# Recognition of a Pseudomonas DUF2732 protein by a helical minibinder

The starting design was a 93-residue minibinder set against a DUF2732 domain-containing protein from an unclassified Pseudomonas. All structures and outcomes here were computed, and none was measured in an assay.

Target sequence: MNQARRKVLAIAKANRQYIDRTEEHARAYAEALYDVAAITETERLTLLDDAREGSEARVREFKVAEQS

Starting binder: MSEKDKVFEKLEKAYKKKDKKKIEKIGKEQKKKAEKSPEYRKEMREERDKWLKNRPEKGSVVSTVVVQLLSVYDDIDDFMDDLEELIDLALKQ

A model of the two together, with the target as the first chain:
């Protein structure tokens, strides 16, 4: 779980060209944790949702900076 | 029998024996192969897409872990670090 959260949090720090890749890493690790039964389906879905939200928020940060 | 099917069979045999070192060795060999062959990496990504749509309930757990990471990770050291942790968790089931 801690490693899964770390990968999701890394999205918020990703450079623009790495946002999608960083989200993919977080998602792949969460899916693997679920496959080995280390997390529940609810925990999996939360991680996937948080990764998507983090990716979208990071994209918005760059859009705001471009408007400045 | 495809080459990837032979790999999955070897992984599941090693998992049945709880042979973590063999699983890691096979995973490392597969990651190196995917780094040398964009076609093989794409093949494994397509396999991942199939697994995500139709998750098996039975003893494909280790093959699934390799499939989840192989095509997504770029760095072999990051791949091996996470594979080792995930295999430890799988063996504790």
């Amino acid at each position: 779980m801690n490693q899964a959260r770390r990968k999701v949090l890394a999205i918020a720090k990703a450079n623009r060209q790495y946002i999608d890749r960083t989200e993919e890493h977080a998602r792949a690790y969460a899916e693997a944790l679920y496959d080995v039964a280390a997390i529940t389906e609810t925990e999996r879905l939360t991680l996937l949702d948080d990764a998507r939200e983090g990716s979208e928020a990071r994209v918005r940060e760059f859009k705001v900076a471009e408007q400045s | 029998m495809s080459e990837k099917d032979k790999v999955f069979e070897k992984l599941e045999k090693a998992y049945k024996k709880k042979d973590k070192k063999k699983i890691e060795k096979i995973g490392k060999e597969q990651k190196k192969k995917a780094e040398k062959s964009p076609e093989y990496r794409k093949e494994m990504r397509e396999e991942r897409d199939k697994w995500l749509k139709n998750r098996p309930e039975k003893g494909s757990v280790v093959s699934t872990v390799v499939v989840q990471l192989l095509s997504v990770y770029d760095d072999i050291d990051d791949f091996m670090d996470d594979l080792e942790e995930l295999i430890d968790l799988a063996l504790k089931q």

The binder lay mainly along the target helix bearing Arg21 to Val36. Its fourth and fifth helices supplied a largely nonpolar surface, including Val61, Leu69, Val72, Leu86 and Ala90, that covered the target's Ala28, Tyr29, Ala32, Leu33 and Val36. Around this patch, binder Arg45 paired with target Glu24, Arg55 with Glu31 and Asp35, Asp74 with Arg21, and Asp82 with Lys7.

Each trial was made on the best design so far, called the baseline, and compared with it.

## 1. R55V and A90L

Against the baseline, R55V with A90L was predicted to bind far more weakly. Binder Arg55 had reached from a loop to form salt bridges with target Glu31 and Asp35 and rest against Tyr34, despite the like charge of nearby Arg44. Binder Ala90 had met target Val36. The variant could not be docked reliably. Valine lacks arginine's charge and reach, and leucine may have crowded Val36, but their effects could not be separated.

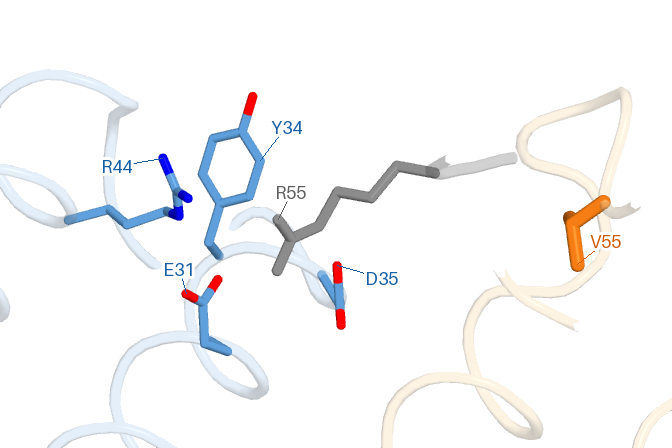
R55V laid onto the earlier pose near target Glu31, Tyr34, Asp35 and Arg44, with the old side chain gray, the new one orange and target residues blue. In every panel, a dashed line is a polar contact in that particular model; the discussion ignores those that don't recur across predictions.

## 2. W51Y

The computed verdict on W51Y was essentially unchanged binding. Trp51, in the binder's third helix, had made no consistent contact with the target. Tyrosine leaned against target Asp35, evidently to little benefit, and the baseline kept tryptophan.

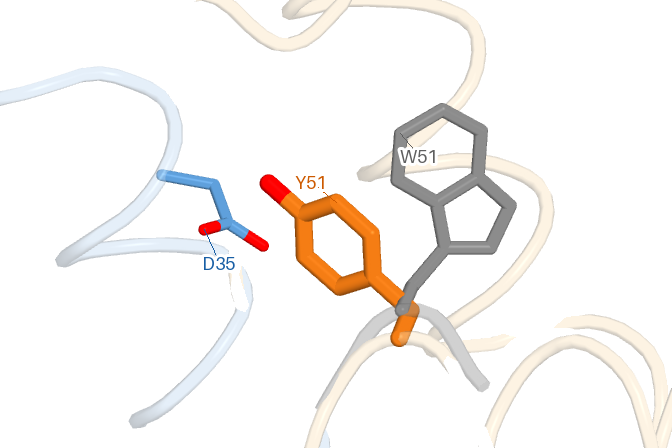
W51Y with target Asp35.

## 3. R55A and L86M

With R55A and L86M applied, predicted binding was greatly reduced, and no dependable complex emerged. Alanine removed the charge that had engaged target Glu31 and Asp35. Methionine replaced a branched leucine seated among target Tyr29, Ala32 and Leu33 with a more flexible chain. The lost charge was a plausible cause, although methionine may have contributed.

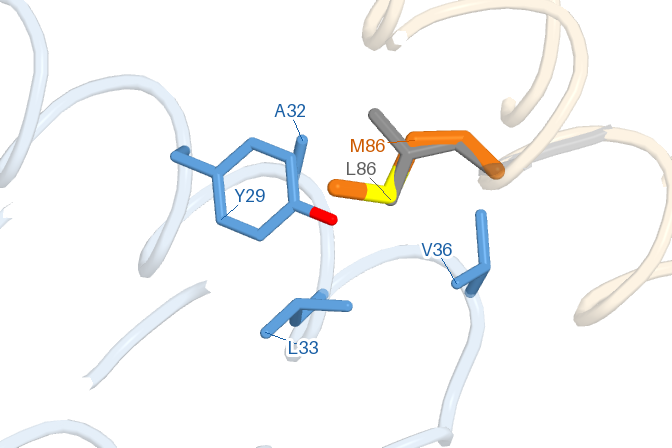
L86M with target Tyr29, Ala32, Leu33 and Val36.

## 4. D82F and E85Q

D82F with E85Q was far weaker than the baseline in predicted binding. In the binder's fifth helix, Asp82 had paired with target Lys7, hydrogen-bonded to Gln3 and touched Tyr29, while Glu85 had hydrogen-bonded to Tyr29. The variant's placement was uncertain. Removing both carboxylates and adding a bulky ring probably suited this polar edge poorly.

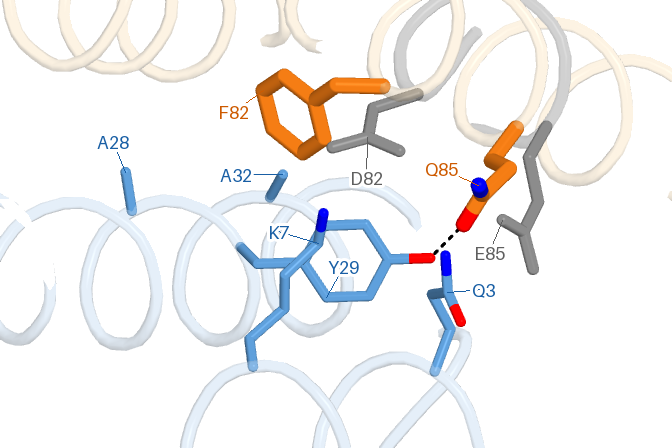
D82F and E85Q with target Gln3, Lys7, Ala28, Tyr29 and Ala32.

## 5. R55D and D74K

The verdict on R55D with D74K was sharply reduced binding in the model. Both substitutions reversed a loop charge. Binder Asp55 made no lasting contact with the acidic patch that arginine had held, and Lys74 faced the like-charged target Arg21 where a salt bridge had been. Binder Leu52, Thr64 and Gln68 also lost contact with target Glu31, Asp35 and Ala32, respectively, suggesting that the disturbance had spread.

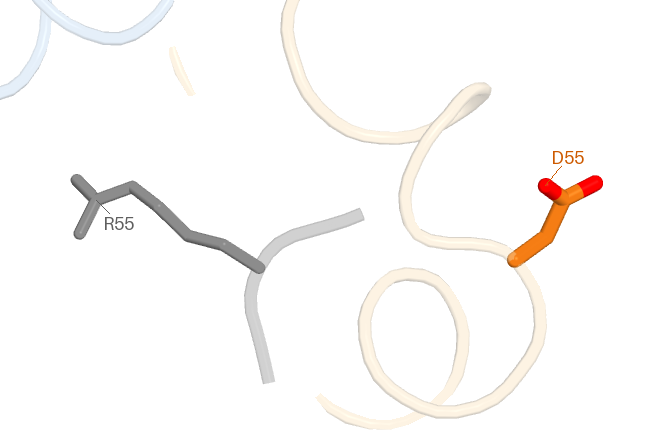
R55D, with the old binder laid onto the new pose and no target residue close enough to draw.

## 6. R48P and D74G

With R48P and D74G, expected binding fell steeply, and no trustworthy binding mode was found. Binder Arg48 had only grazed target Arg27 and Ala28, but it sat in the third helix, which proline could distort. Glycine at 74 removed the partner of target Arg21. Either change could have been responsible.

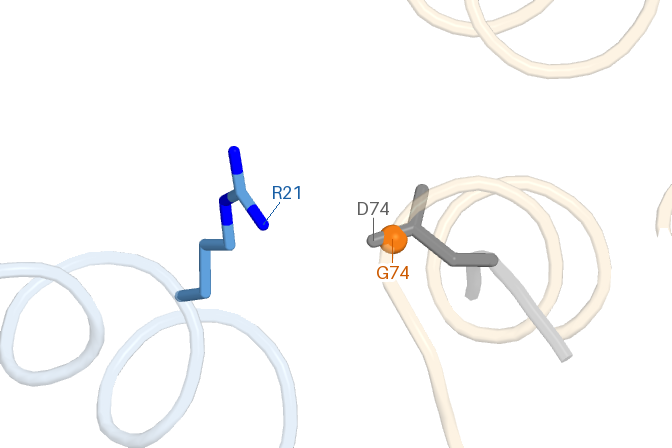
D74G with target Arg21.

## 7. R55T and D74S

Relative to the baseline, R55T with D74S was modelled as much weaker. Binder Thr55 did not engage the target, and Ser74 only brushed Arg21. Binder Val65 gained contact with target Ala32, but the Arg45 salt bridge to Glu24 disappeared, along with packing by Leu52 and Thr64. Neutral replacements thus fared badly too, implying that charge attraction mattered at one or both loops.

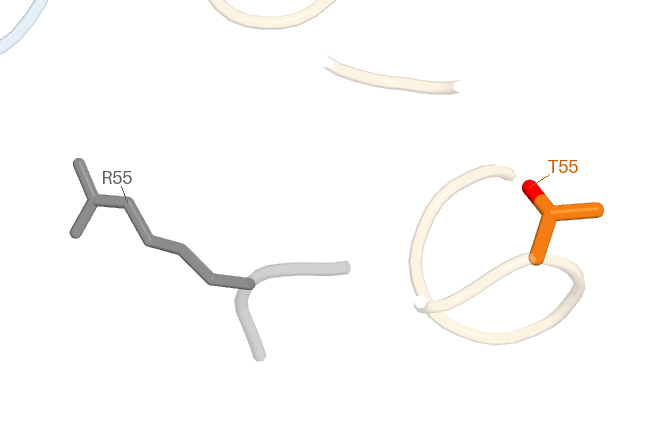
R55T, with the old binder laid onto the new pose and no target residue within drawing distance.

## 8. V62M and T64G

The predicted verdict on V62M with T64G was improved binding, and this variant became the baseline. Both positions lay in the binder's fourth helix, where neither valine nor methionine at 62 held a target contact. Thr64 had pressed against target Asp35, which glycine scarcely reached. Binder Trp51 now rested against Asp35 and hydrogen-bonded to it, while Gln68 gave up its hydrogen bond to that residue. Removing the threonine side chain may have made room for this rearrangement, but neither substitution was tested alone.

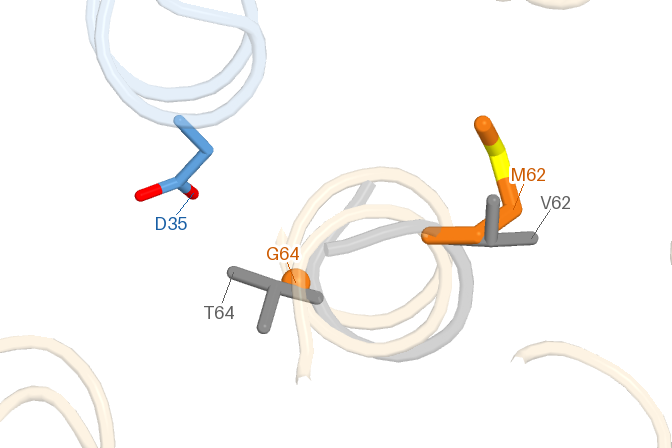
T64G and V62M with target Asp35.

## 9. L86F

With L86F in place, binding was predicted to decline. Phenylalanine kept leucine's contacts with target Tyr29, Ala32 and Leu33 and extended to Val36. Binder Tyr73 gained contact with target His25 and Leu89 shifted from Ala38 to Val36, while Asp82 lost its packing against Tyr29. The ring may have displaced its neighbors at a site that leucine already filled well.

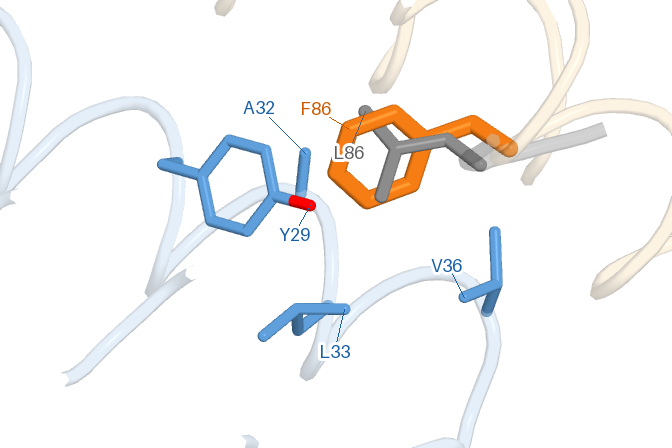
L86F with target Tyr29, Ala32, Leu33 and Val36.

## 10. W51Y and R55Q

Compared with the baseline, W51Y with R55Q gave weaker predicted binding. Tyrosine lost tryptophan's newly acquired hold on target Asp35. Glutamine formed no salt bridges with Glu31 or Asp35 and only skimmed Tyr34. W51Y had been neutral in trial 2, which cast suspicion on R55Q, but Trp51 had no steady contact to lose then, so both could have mattered here.

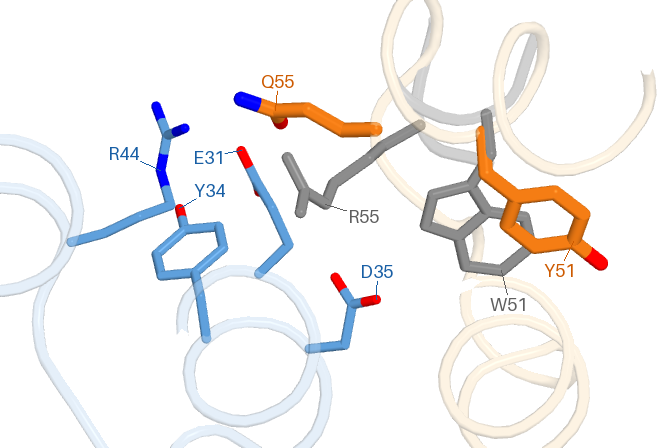
R55Q and W51Y with target Glu31, Tyr34, Asp35 and Arg44.

## 11. L86W and L89M

The computed verdict on L86W with L89M was greatly reduced binding, with no reliable arrangement of the complex. Binder Leu86 had occupied the nonpolar patch, and Leu89 had touched Ala38 in a target loop. The result with phenylalanine suggested that the still larger tryptophan was too bulky, though methionine's share remained unknown.

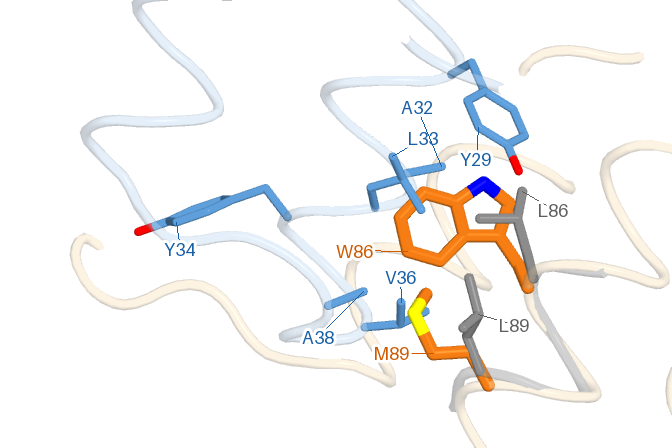
L86W and L89M laid onto the earlier pose near target Tyr29, Ala32, Leu33, Tyr34, Val36 and Ala38.

## 12. Q68M and E85N

With Q68M and E85N applied, predicted binding was roughly maintained, and the baseline stood. Binder Met68 kept glutamine's contact with target Glu31 but traded Ala32 for Ala28. The shorter Asn85 lost glutamate's contact with target Gln3 and its hydrogen bond to Tyr29, which it now met only lightly. Either both changes were tolerated or one offset the other.

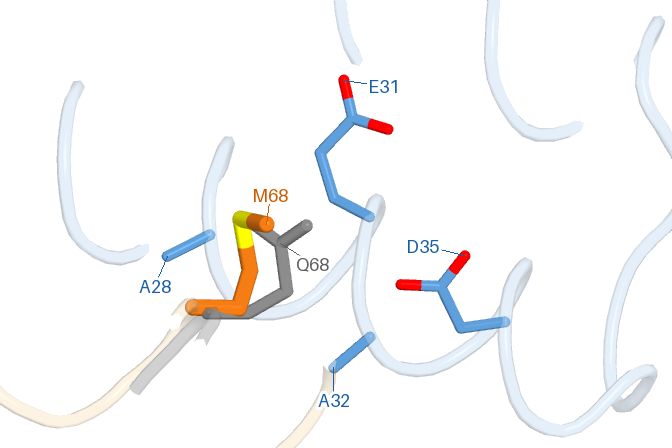
Q68M with target Ala28, Glu31, Ala32 and Asp35.

## 13. E85F

E85F was computed to bind more weakly than the baseline. Phenylalanine gave up the contact with target Gln3 and hardly reached Tyr29. Binder Tyr73 gained packing and a hydrogen bond with target His25, but Val72 lost its backbone hydrogen bond there and Trp51 released Asp35. Since the Asn85 variant had lost the Tyr29 hydrogen bond without a net penalty, these wider shifts may have contributed to the decline.

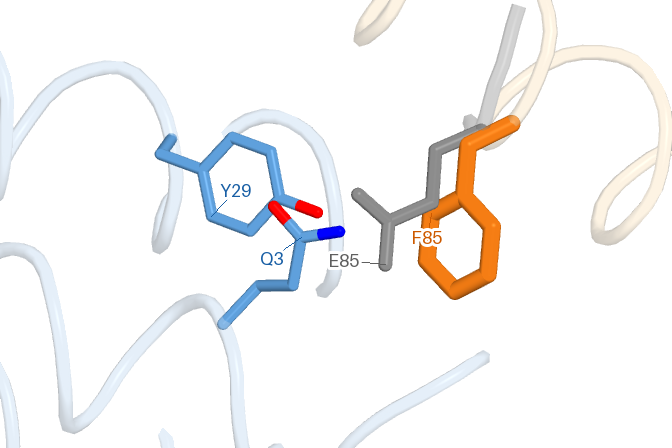
E85F with target Gln3 and Tyr29.

## 14. R45P and A90V

The verdict on R45P with A90V was a large drop in predicted binding. Proline abolished the salt bridge to target Glu24 and may have disturbed the binder's third helix. Valine kept alanine's contact with target Val36. Binder Gln68 and Gln93 gained hydrogen bonds to target Asp35 and the Val36 backbone, respectively, while Gln68 left Ala32 and Leu89 left Ala38. Proline seemed the likelier cause, although it was not isolated.

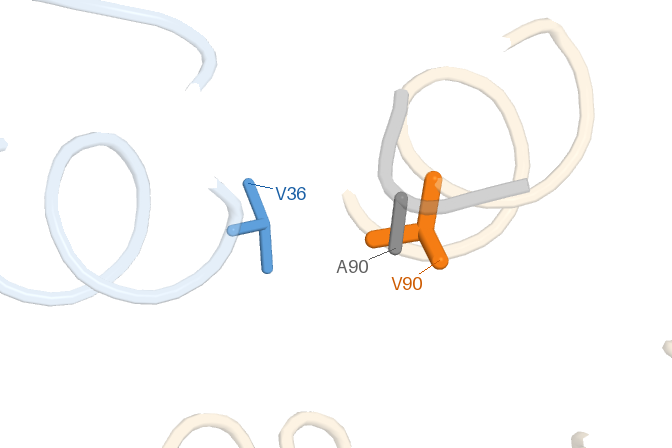
A90V with target Val36.

## 15. V72I

With V72I applied, predicted binding was enhanced, and the substitution was carried forward. Like valine, isoleucine lay in the binder's fourth helix against target Glu24, His25 and Ala28, with a backbone hydrogen bond to His25. Binder Leu89 lost contact with target Ala38. The contacts alone did not explain the gain, but the extra carbon may have filled the same space more snugly.

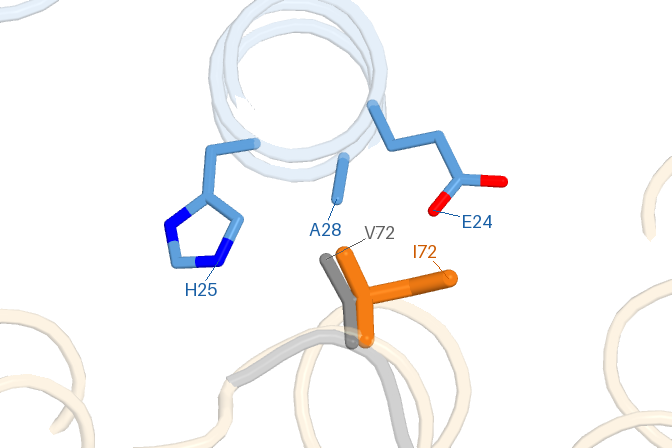
V72I with target Glu24, His25 and Ala28.

## 16. Q68H

Against the baseline, Q68H was weaker in modelled binding. Histidine preserved glutamine's contacts with target Glu31 and Ala32 and added a hydrogen bond to Asp35, so the contacts offered no clear explanation. A rigid ring may have fitted less comfortably than the flexible chains of glutamine or methionine.

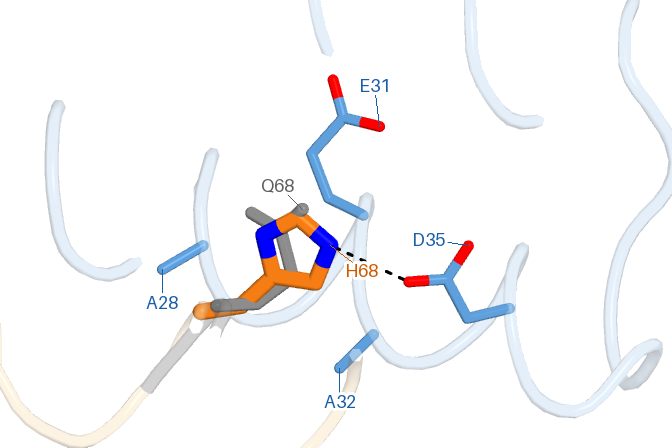
Q68H with target Ala28, Glu31, Ala32 and Asp35.

## 17. D78E

The predicted verdict on D78E was little change in binding, and it was not retained. Asp78, in the binder's fifth helix, had no persistent target contact, whereas the longer glutamate formed a salt bridge with target Lys7. That lysine already paired with binder Asp82, so another partner may have added little.

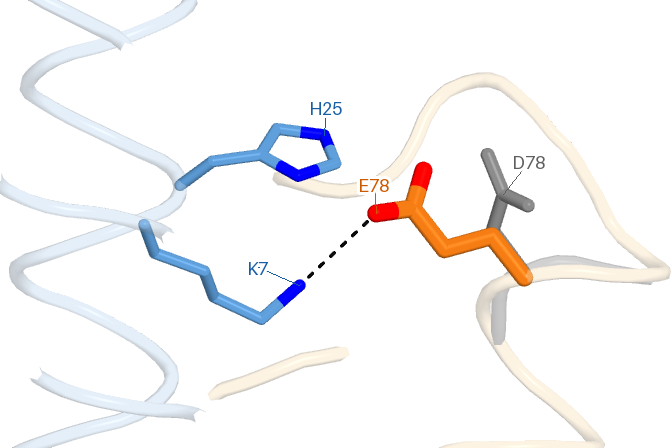
D78E with target Lys7 and His25.

## What the target favored

The best design carried V62M, T64G and V72I. Its modelled interface was well defined, and it was predicted to bind better than the starting design.

Final binder: MSEKDKVFEKLEKAYKKKDKKKIEKIGKEQKKKAEKSPEYRKEMREERDKWLKNRPEKGSVMSGVVVQLLSIYDDIDDFMDDLEELIDLALKQ

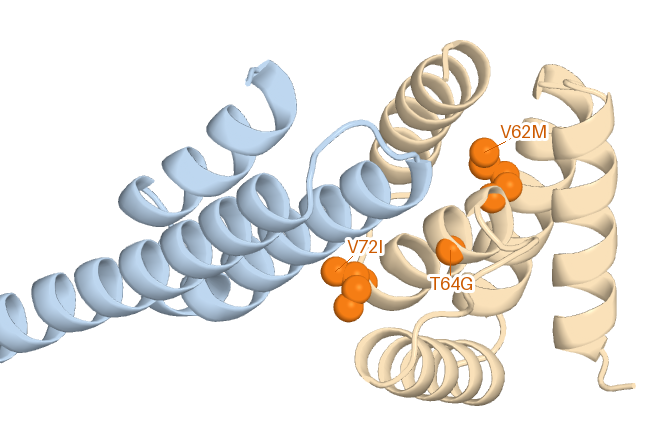
The final complex, with the target pale blue, the binder pale orange and side chains that differ from the start as orange spheres.

The predictions favored closely fitting aliphatic side chains over the target's nonpolar patch. Binder Ile72 was preferred to valine beside His25 and Ala28, and Leu86 to phenylalanine against Tyr29, Ala32 and Leu33. Leu69 covered Ala28, while Val61 and Ala90 met Val36. Position 68 suited a flexible chain, and Gly64 was favored in combination with Met62.

Around that patch, the predictions favored keeping complementary charges: binder Arg55 for target Glu31 and Asp35, Arg45 for Glu24, Asp74 for Arg21, and Asp82 for Lys7. Every variant that replaced one of these fared worse, although each carried a second substitution.

The changes to avoid, on the same computed evidence, were rings at 68, 85 and 86, and probably at 82, as well as prolines in the third helix. An added hydrogen bond or salt bridge did not by itself ensure better predicted binding.